Researcher: An exposed glutamate sits among several arginines at this site on a bacterial polymerase nucleotidyl transferase domain-containing protein. The binder is a nanobody, numbered sequentially rather than by an antibody scheme.

Target: MISWRVARLSPLETIVLAAFRRRLVDIVGARLTRTALFGSRARGEGDEDSDLDVFVLVEDLSAADRRAIVDAASDLALEHGLSVSPLVRDPRTFDRATPIARAIEREGVAL

Starting nanobody: EVQLVESGGGVVQPGGSLRLSCVASRIISSSHPMAWYRQTPGNQRDWLATINPGGDAAYADSVKGRFTVSRDNAKNTVYLQMNSLRPEDTALYYCRDSWYDYWGQGTLVTVSS

Predicted starting complex, target first:
Amino acid sequence: MISWRVARLSPLETIVLAAFRRRLVDIVGARLTRTALFGSRARGEGDEDSDLDVFVLVEDLSAADRRAIVDAASDLALEHGLSVSPLVRDPRTFDRATPIARAIEREGVAL
Amino acid sequence: EVQLVESGGGVVQPGGSLRLSCVASRIISSSHPMAWYRQTPGNQRDWLATINPGGDAAYADSVKGRFTVSRDNAKNTVYLQMNSLRPEDTALYYCRDSWYDYWGQGTLVTVSS
Repeated sequence: MISWRVARLSPLETIVLAAFRRRLVDIVGARLTRTALFGSRARGEGDEDSDLDVFVLVEDLSAADRRAIVDAASDLALEHGLSVSPLVRDPRTFDRATPIARAIEREGVAL
Repeated sequence: EVQLVESGGGVVQPGGSLRLSCVASRIISSSHPMAWYRQTPGNQRDWLATINPGGDAAYADSVKGRFTVSRDNAKNTVYLQMNSLRPEDTALYYCRDSWYDYWGQGTLVTVSS
């Protein structure tokens, strides 16, 4: 069962997450299979200093893909002063039984 | 909960074509990316193609130009059209719901004279 929660985000957080998603599509295209906000900001907790934790699922993820995604998050943090913390995984190797995977399924907000 | 059933495998000559189908029982969501993989004995499953809900597709370099993935959401079905088949395409072919990590049982493709 899929949860359809909407996080309560500031206008700036919304702009940054939209920009990050656009960068993800530029980097990996149709290999991007899932993007979700999780963690404290998805739960409506934290403050302006809290990380924006973003789950990023990419088919056939390469080291170059991962570096480009991390760089894109860093660029946005420098530009906007908001920390974007990507958790980047390949569906083939992502362990869905871990506590973090279960948290993403329970509380993740689709981007 | 989700059953994915691949079909359409068989024996074909080099240069031939096959179309594989992947039918979901009732849980496949038209909003999920779907993927094809293949596996040879003793090896990991190799990713071949992914199609998102909007119909955009991505392909591994090894099959680009020869294989085409498509979907028919009304039938809960994903297809893999395989053209210009080579002996090295011989493998067990799987479809997958990449969102929920559901796999089919596989359909065997053998490319040989």

How does the nanobody sit?

Modeller: Its Y37 and S98 hydrogen-bond to that glutamate, target E59, while W47 lies against target R31, E59 and D60. CDR3 reaches target T33, R34, P91 and R96. All structures and binding outcomes here come from computation, not experiment. Each step applies swaps to the reference, the best design so far.

Researcher: Take T50V with R96N. In CDR2, T50 grazes target A30, T33 and E59. The nanobody's R96, in CDR3, rests on target P91 and hydrogen-bonds to its backbone.

Modeller: The modelled interface deteriorates sharply, leaving no reliable placement. Asparagine may be too short to reach P91, but the two swaps' effects can't be separated.

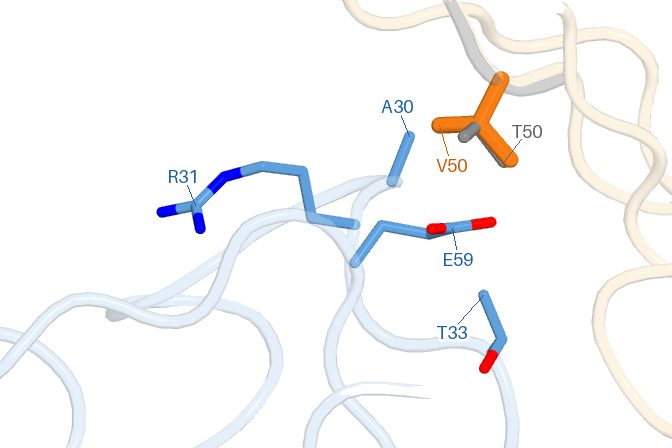
T50V near target A30, R31, T33 and E59, overlaid on the earlier pose, with the old side chain gray, the new orange and target residues blue. The close-ups each come from a single predicted structure, whose polar contacts are dashed; the description keeps to bonds found in a majority of the models.

Researcher: What about S31D and D56S? In CDR1, S31 has no steady contact, and D56 in CDR2 only brushes target A30.

Modeller: The pair ranks higher and becomes the reference. Neither position gains a contact, but nanobody N52 and W99 now hydrogen-bond to the backbone of target A30 and T33 respectively. Nanobody D101 loses its salt bridge to target R96. The loops may settle differently, through either swap.

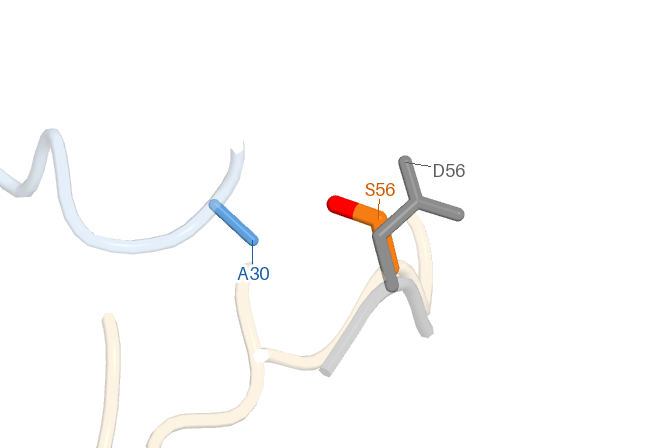
D56S beside target A30.

Researcher: And G55S with S56D, both in CDR2? G55 makes no lasting contact, and S56 skims target A30.

Modeller: That ranks lower. Local contacts are unchanged, and nanobody W47 gains a hydrogen bond to target E59, but W99 loses its bond to target T33. Restoring the charge or losing glycine's flexibility could be responsible.

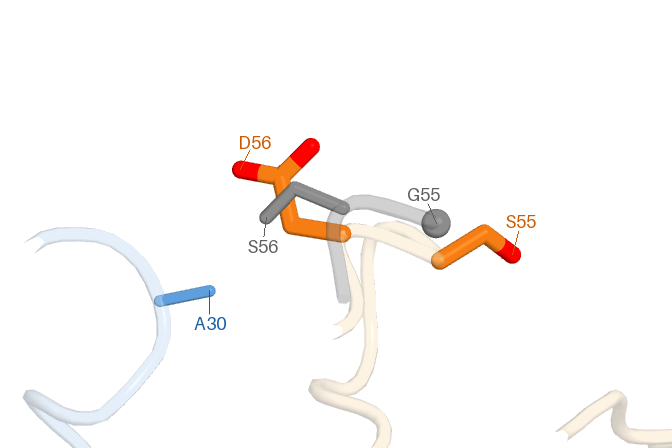
S56D and G55S near target A30.

Researcher: Consider A35Y with Y100I. A35, in CDR1, lightly meets target E59, and Y100, in CDR3, grazes target R96.

Modeller: The design ranks far lower, with no trustworthy pose. A tyrosine may crowd the space around E59, though Y100I could contribute.

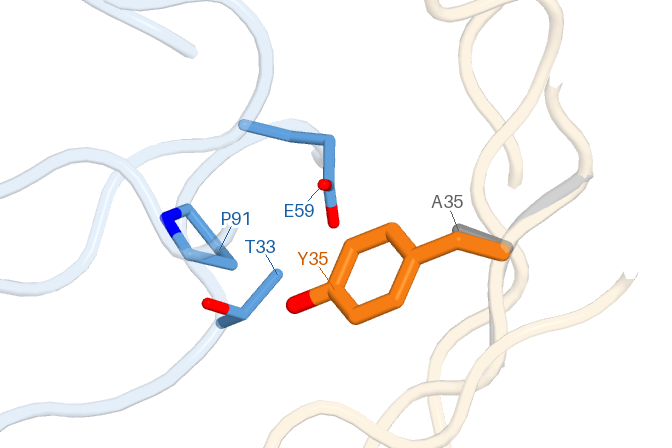
A35Y overlaid on the earlier pose, with target T33, E59 and P91.

Researcher: What of A57F and S98L? A57, in CDR2, brushes target A30. S98 lies against target T33 and P91, hydrogen-bonds to E59, and bonds through its backbone to target R96.

Modeller: The modelled interface deteriorates greatly, and the placement is uncertain. Leucine adds bulk and cannot hydrogen-bond to E59, a plausible cause, although the phenylalanine arrives with it.

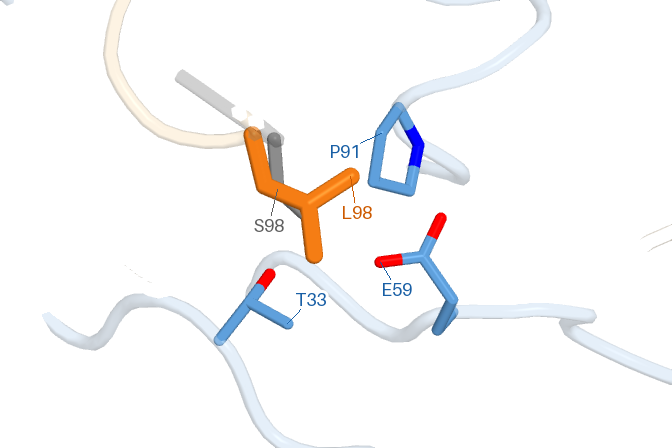
S98L overlaid on the earlier pose, with target T33, E59 and P91.

Researcher: How does N52R fare alone? This CDR2 asparagine hydrogen-bonds to the backbone of target A30.

Modeller: It ranks much lower. The arginine leans on A30 and bonds to target L32's backbone instead, but approaches the like charge of target R21. Nanobody W99 loses its bonds to target T33 and R96. A long, positive side chain probably displaces the fit.

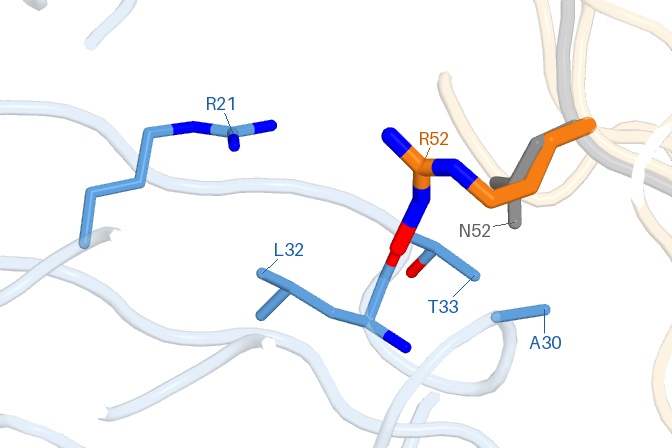
N52R among target R21, A30, L32 and T33.

Researcher: And R96K? The nanobody's arginine bonds to target P91's backbone, close to the positive target R96.

Modeller: The modelled interface deteriorates markedly. Lysine only grazes P91, and nanobody W99 loses its bond to target T33, though Y100 gains one to target E105. Charge alone seems insufficient: arginine's broad, hydrogen-bonding tip probably matters.

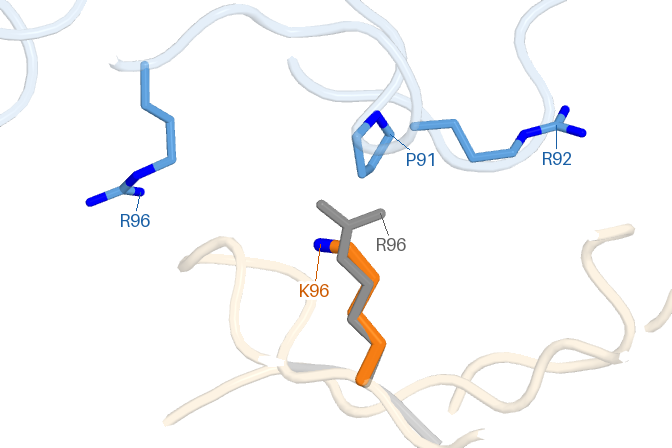
Nanobody R96K with target P91, R92 and R96.

Researcher: Suppose the only swap is S98D, at the serine that sits between target T33 and P91 and bonds to E59.

Modeller: It ranks far lower, and no dependable pose emerges. Aspartate replaces a hydrogen-bond donor with a negative charge facing E59, so repulsion and tight space are likely problems.

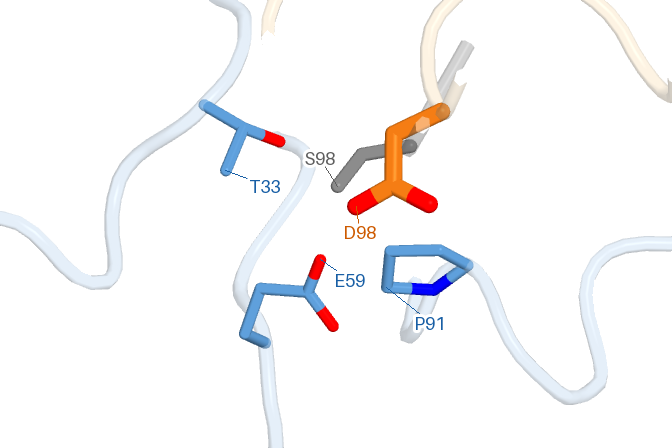
S98D with target T33, E59 and P91.

Researcher: What about S56D with S98A? S56 skims target A30, while S98 supplies that bond to E59.

Modeller: The modelled interface deteriorates steeply, without a credible placement. Alanine is small enough but lacks the hydroxyl. Aspartate at 56 also appears in an earlier lower-ranked design, so either swap may contribute.

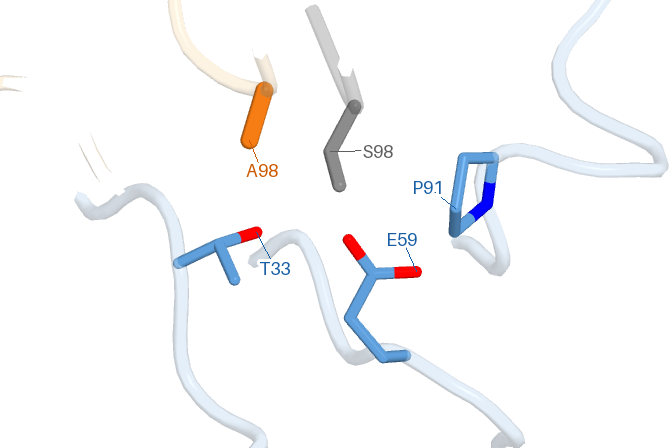
S98A with target T33, E59 and P91.

Researcher: Take R96W and W99L in CDR3. Nanobody R96 bonds to target P91. W99 lies against target R34 and makes backbone-mediated bonds with target T33 and R96.

Modeller: This ranks much lower, with the pose unresolved. The swaps remove both the arginine's tip and the broad ring beside R34, and either loss could unseat the loop.

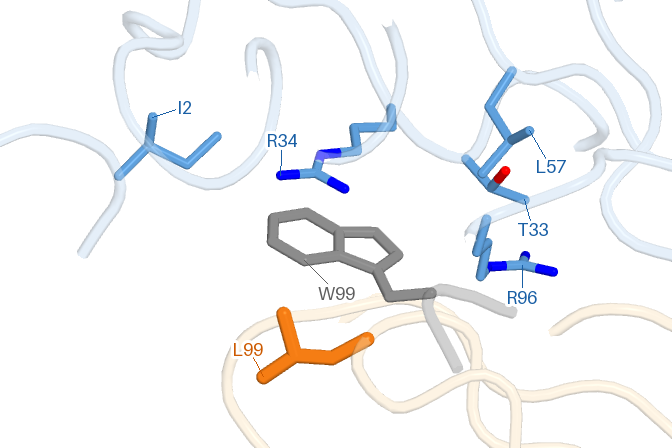
W99L overlaid on the earlier pose, with target I2, T33, R34, L57 and R96.

Researcher: And T50S with S56F? In this reference, T50 hydrogen-bonds to target E59, and S56 brushes A30.

Modeller: The modelled interface deteriorates heavily, and the nanobody has no convincing position. Serine keeps the hydroxyl but drops a methyl, while phenylalanine adds bulk at the edge. Which matters is unclear.

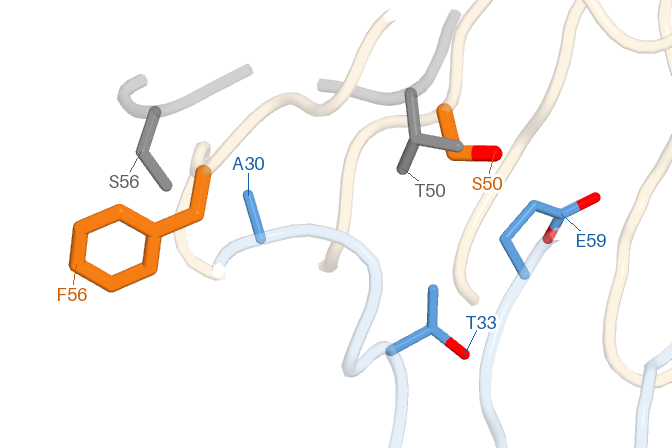
T50S and S56F with target A30, T33 and E59.

Researcher: What if S98A and Y100F each remove a hydroxyl? S98 bonds to target E59, and Y100 grazes target R96.

Modeller: The pair ranks far lower. A98 keeps only target T33, while F100 and W99 meet target M1 and W4. Nanobody R96 leaves target P91 for a salt bridge with E59, and T50 loses its bond there. That suggests a shifted CDR3, possibly because serine no longer holds it.

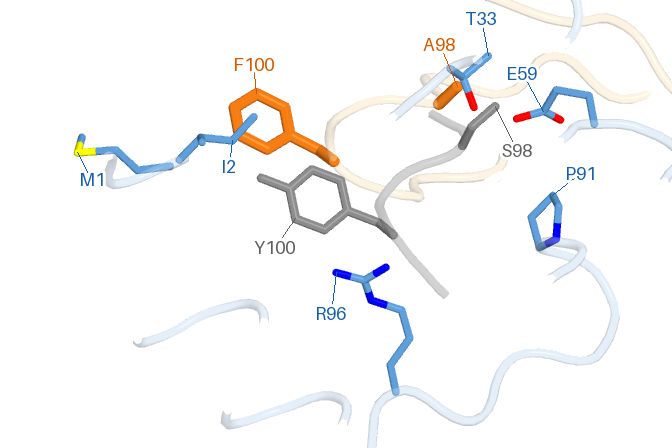
S98A and Y100F with target M1, I2, T33, E59, P91 and R96.

Researcher: How about H32R and Y100R? H32, in CDR1, has no steady partner, and Y100 lightly meets target R96.

Modeller: The modelled interface improves, and both swaps enter the reference. R32 has no steady partner either, R100 still just grazes target R96, and nanobody T50 loses its hydrogen bond to E59. The contacts don't explain the gain or assign it to either swap.

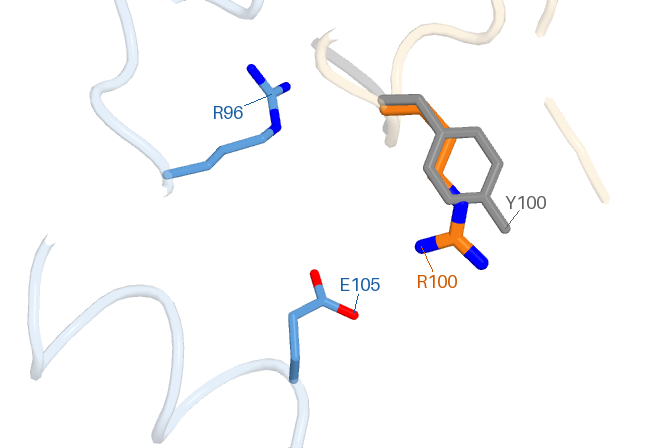
Y100R near target R96 and E105.

Researcher: Consider S56I with S98G. S56 skims target A30, and S98 touches T33 and bonds to E59 and target R96.

Modeller: That ranks much lower. I56 still only skims A30, and G98 makes faint contacts without either bond. Nanobody N52 loses its bond to A30, and A58 leaves target R31. Glycine may loosen CDR3, though isoleucine could also disturb CDR2.

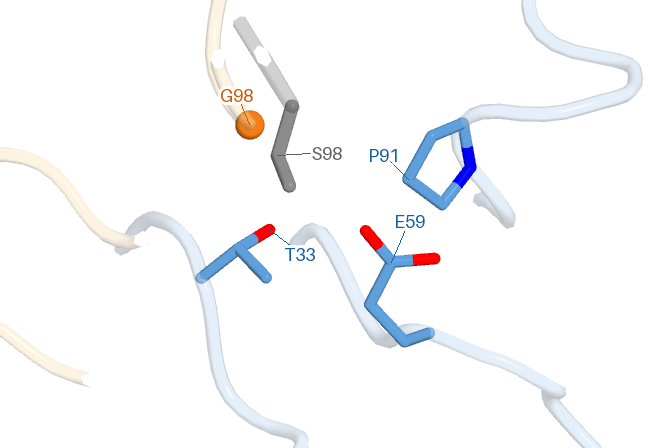
S98G with target T33, E59 and P91.

Researcher: And T50V by itself? T50 now rests against target E59 without a hydrogen bond.

Modeller: It ranks higher and is carried forward. Valine keeps that contact, nanobody R96 settles against target P91, and S98 adds a hydrogen bond to T33, though A58 leaves target R31. Valine has threonine's branched shape and probably suits a spot where the hydroxyl goes unused. This points toward R96N as the problem in the first step, although the background differs.

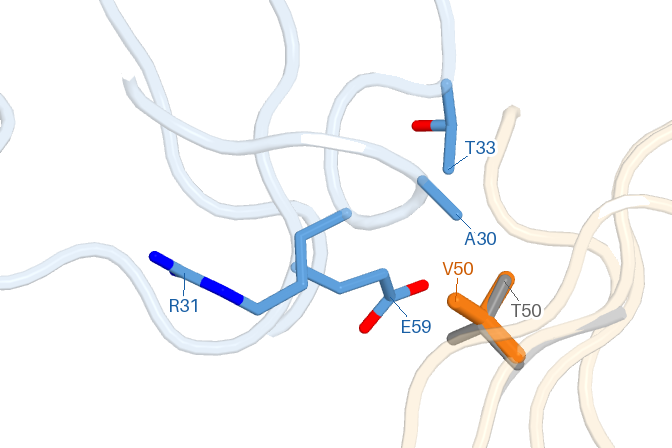
T50V with target A30, R31, T33 and E59.

Researcher: What of S98A with R100Y? S98 now bonds to target T33, E59 and R96, while R100 brushes target R96 and E105.

Modeller: The modelled interface deteriorates severely. Alanine touches T33 but makes none of those bonds, and tyrosine brushes the same residues as arginine. The lost bonds are the likelier cause, though neither swap is isolated.

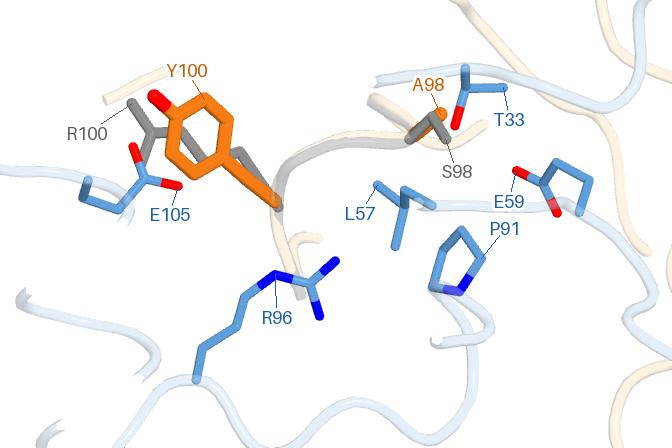
S98A and R100Y with target T33, L57, E59, P91, R96 and E105.

Researcher: And S56R alone, where the serine just skims target A30?

Modeller: It ranks lower. Arginine makes the same faint contact, so the contacts offer no explanation. A small, neutral residue may simply suit this edge.

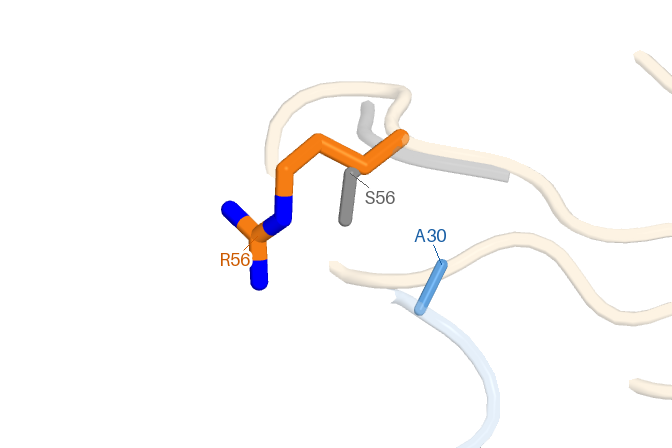
S56R beside target A30.

Researcher: Take S98G with D101E, both in CDR3. S98 bonds to target T33, E59 and R96, and D101 lies against target R96.

Modeller: The design ranks far lower. Glycine merely grazes target L57, E59 and P91. E101 keeps the contact with target R96 and bonds to its backbone, but nears the negative target D95. Lost serine bonds, repulsion or both may explain it.

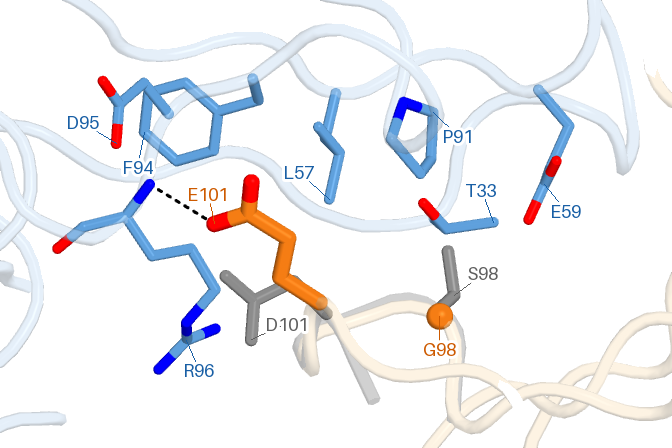
S98G and D101E with target T33, L57, E59, P91, F94, D95 and R96.

Researcher: Which design comes out best overall?

Modeller: The one carrying S31D, H32R, T50V, D56S and Y100R. It ranks far higher than the start, and its interface is predicted with confidence.

Final nanobody: EVQLVESGGGVVQPGGSLRLSCVASRIISSDRPMAWYRQTPGNQRDWLAVINPGGSAAYADSVKGRFTVSRDNAKNTVYLQMNSLRPEDTALYYCRDSWRDYWGQGTLVTVSS

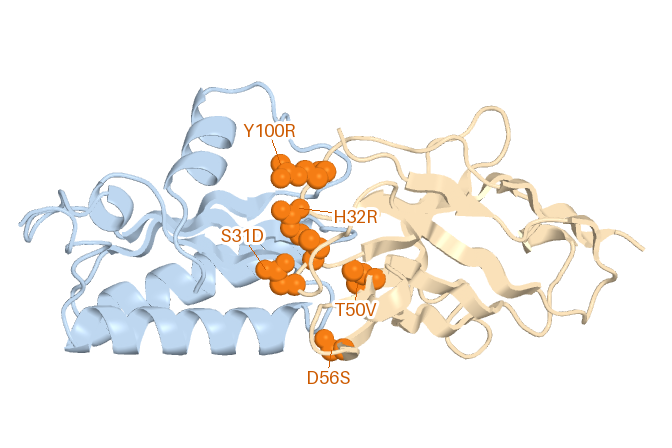
The final complex, with the target pale blue, the nanobody pale orange and the changed side chains as orange spheres.

Researcher: So what does this target want from a binder?

Modeller: The predictions favor small, precise hydrogen bonding around target E59 and T33. Nanobody S98 reaches both, and every design replacing it ranks far lower, though only S98D is tested alone. Y37 also bonds to E59, with branched, nonpolar V50 and aromatic W47 alongside.

They also favor bonds to the target's backbone: arginine at nanobody 96 for P91, compact asparagine at 52 for A30, and W99 for T33, with its ring against R34. Nanobody P33 on target T33, R45 at target R92 and D101 at target R96 add further contacts. Serine is preferred at 56, while D31, R32 and R100 come from paired swaps with no clear contact explanation.

The predictions argue against an acid at nanobody 98, lysine at 96, and arginine at 52 or 56. Less certainly, they discourage added bulk near target E59 and a longer acid near target D95.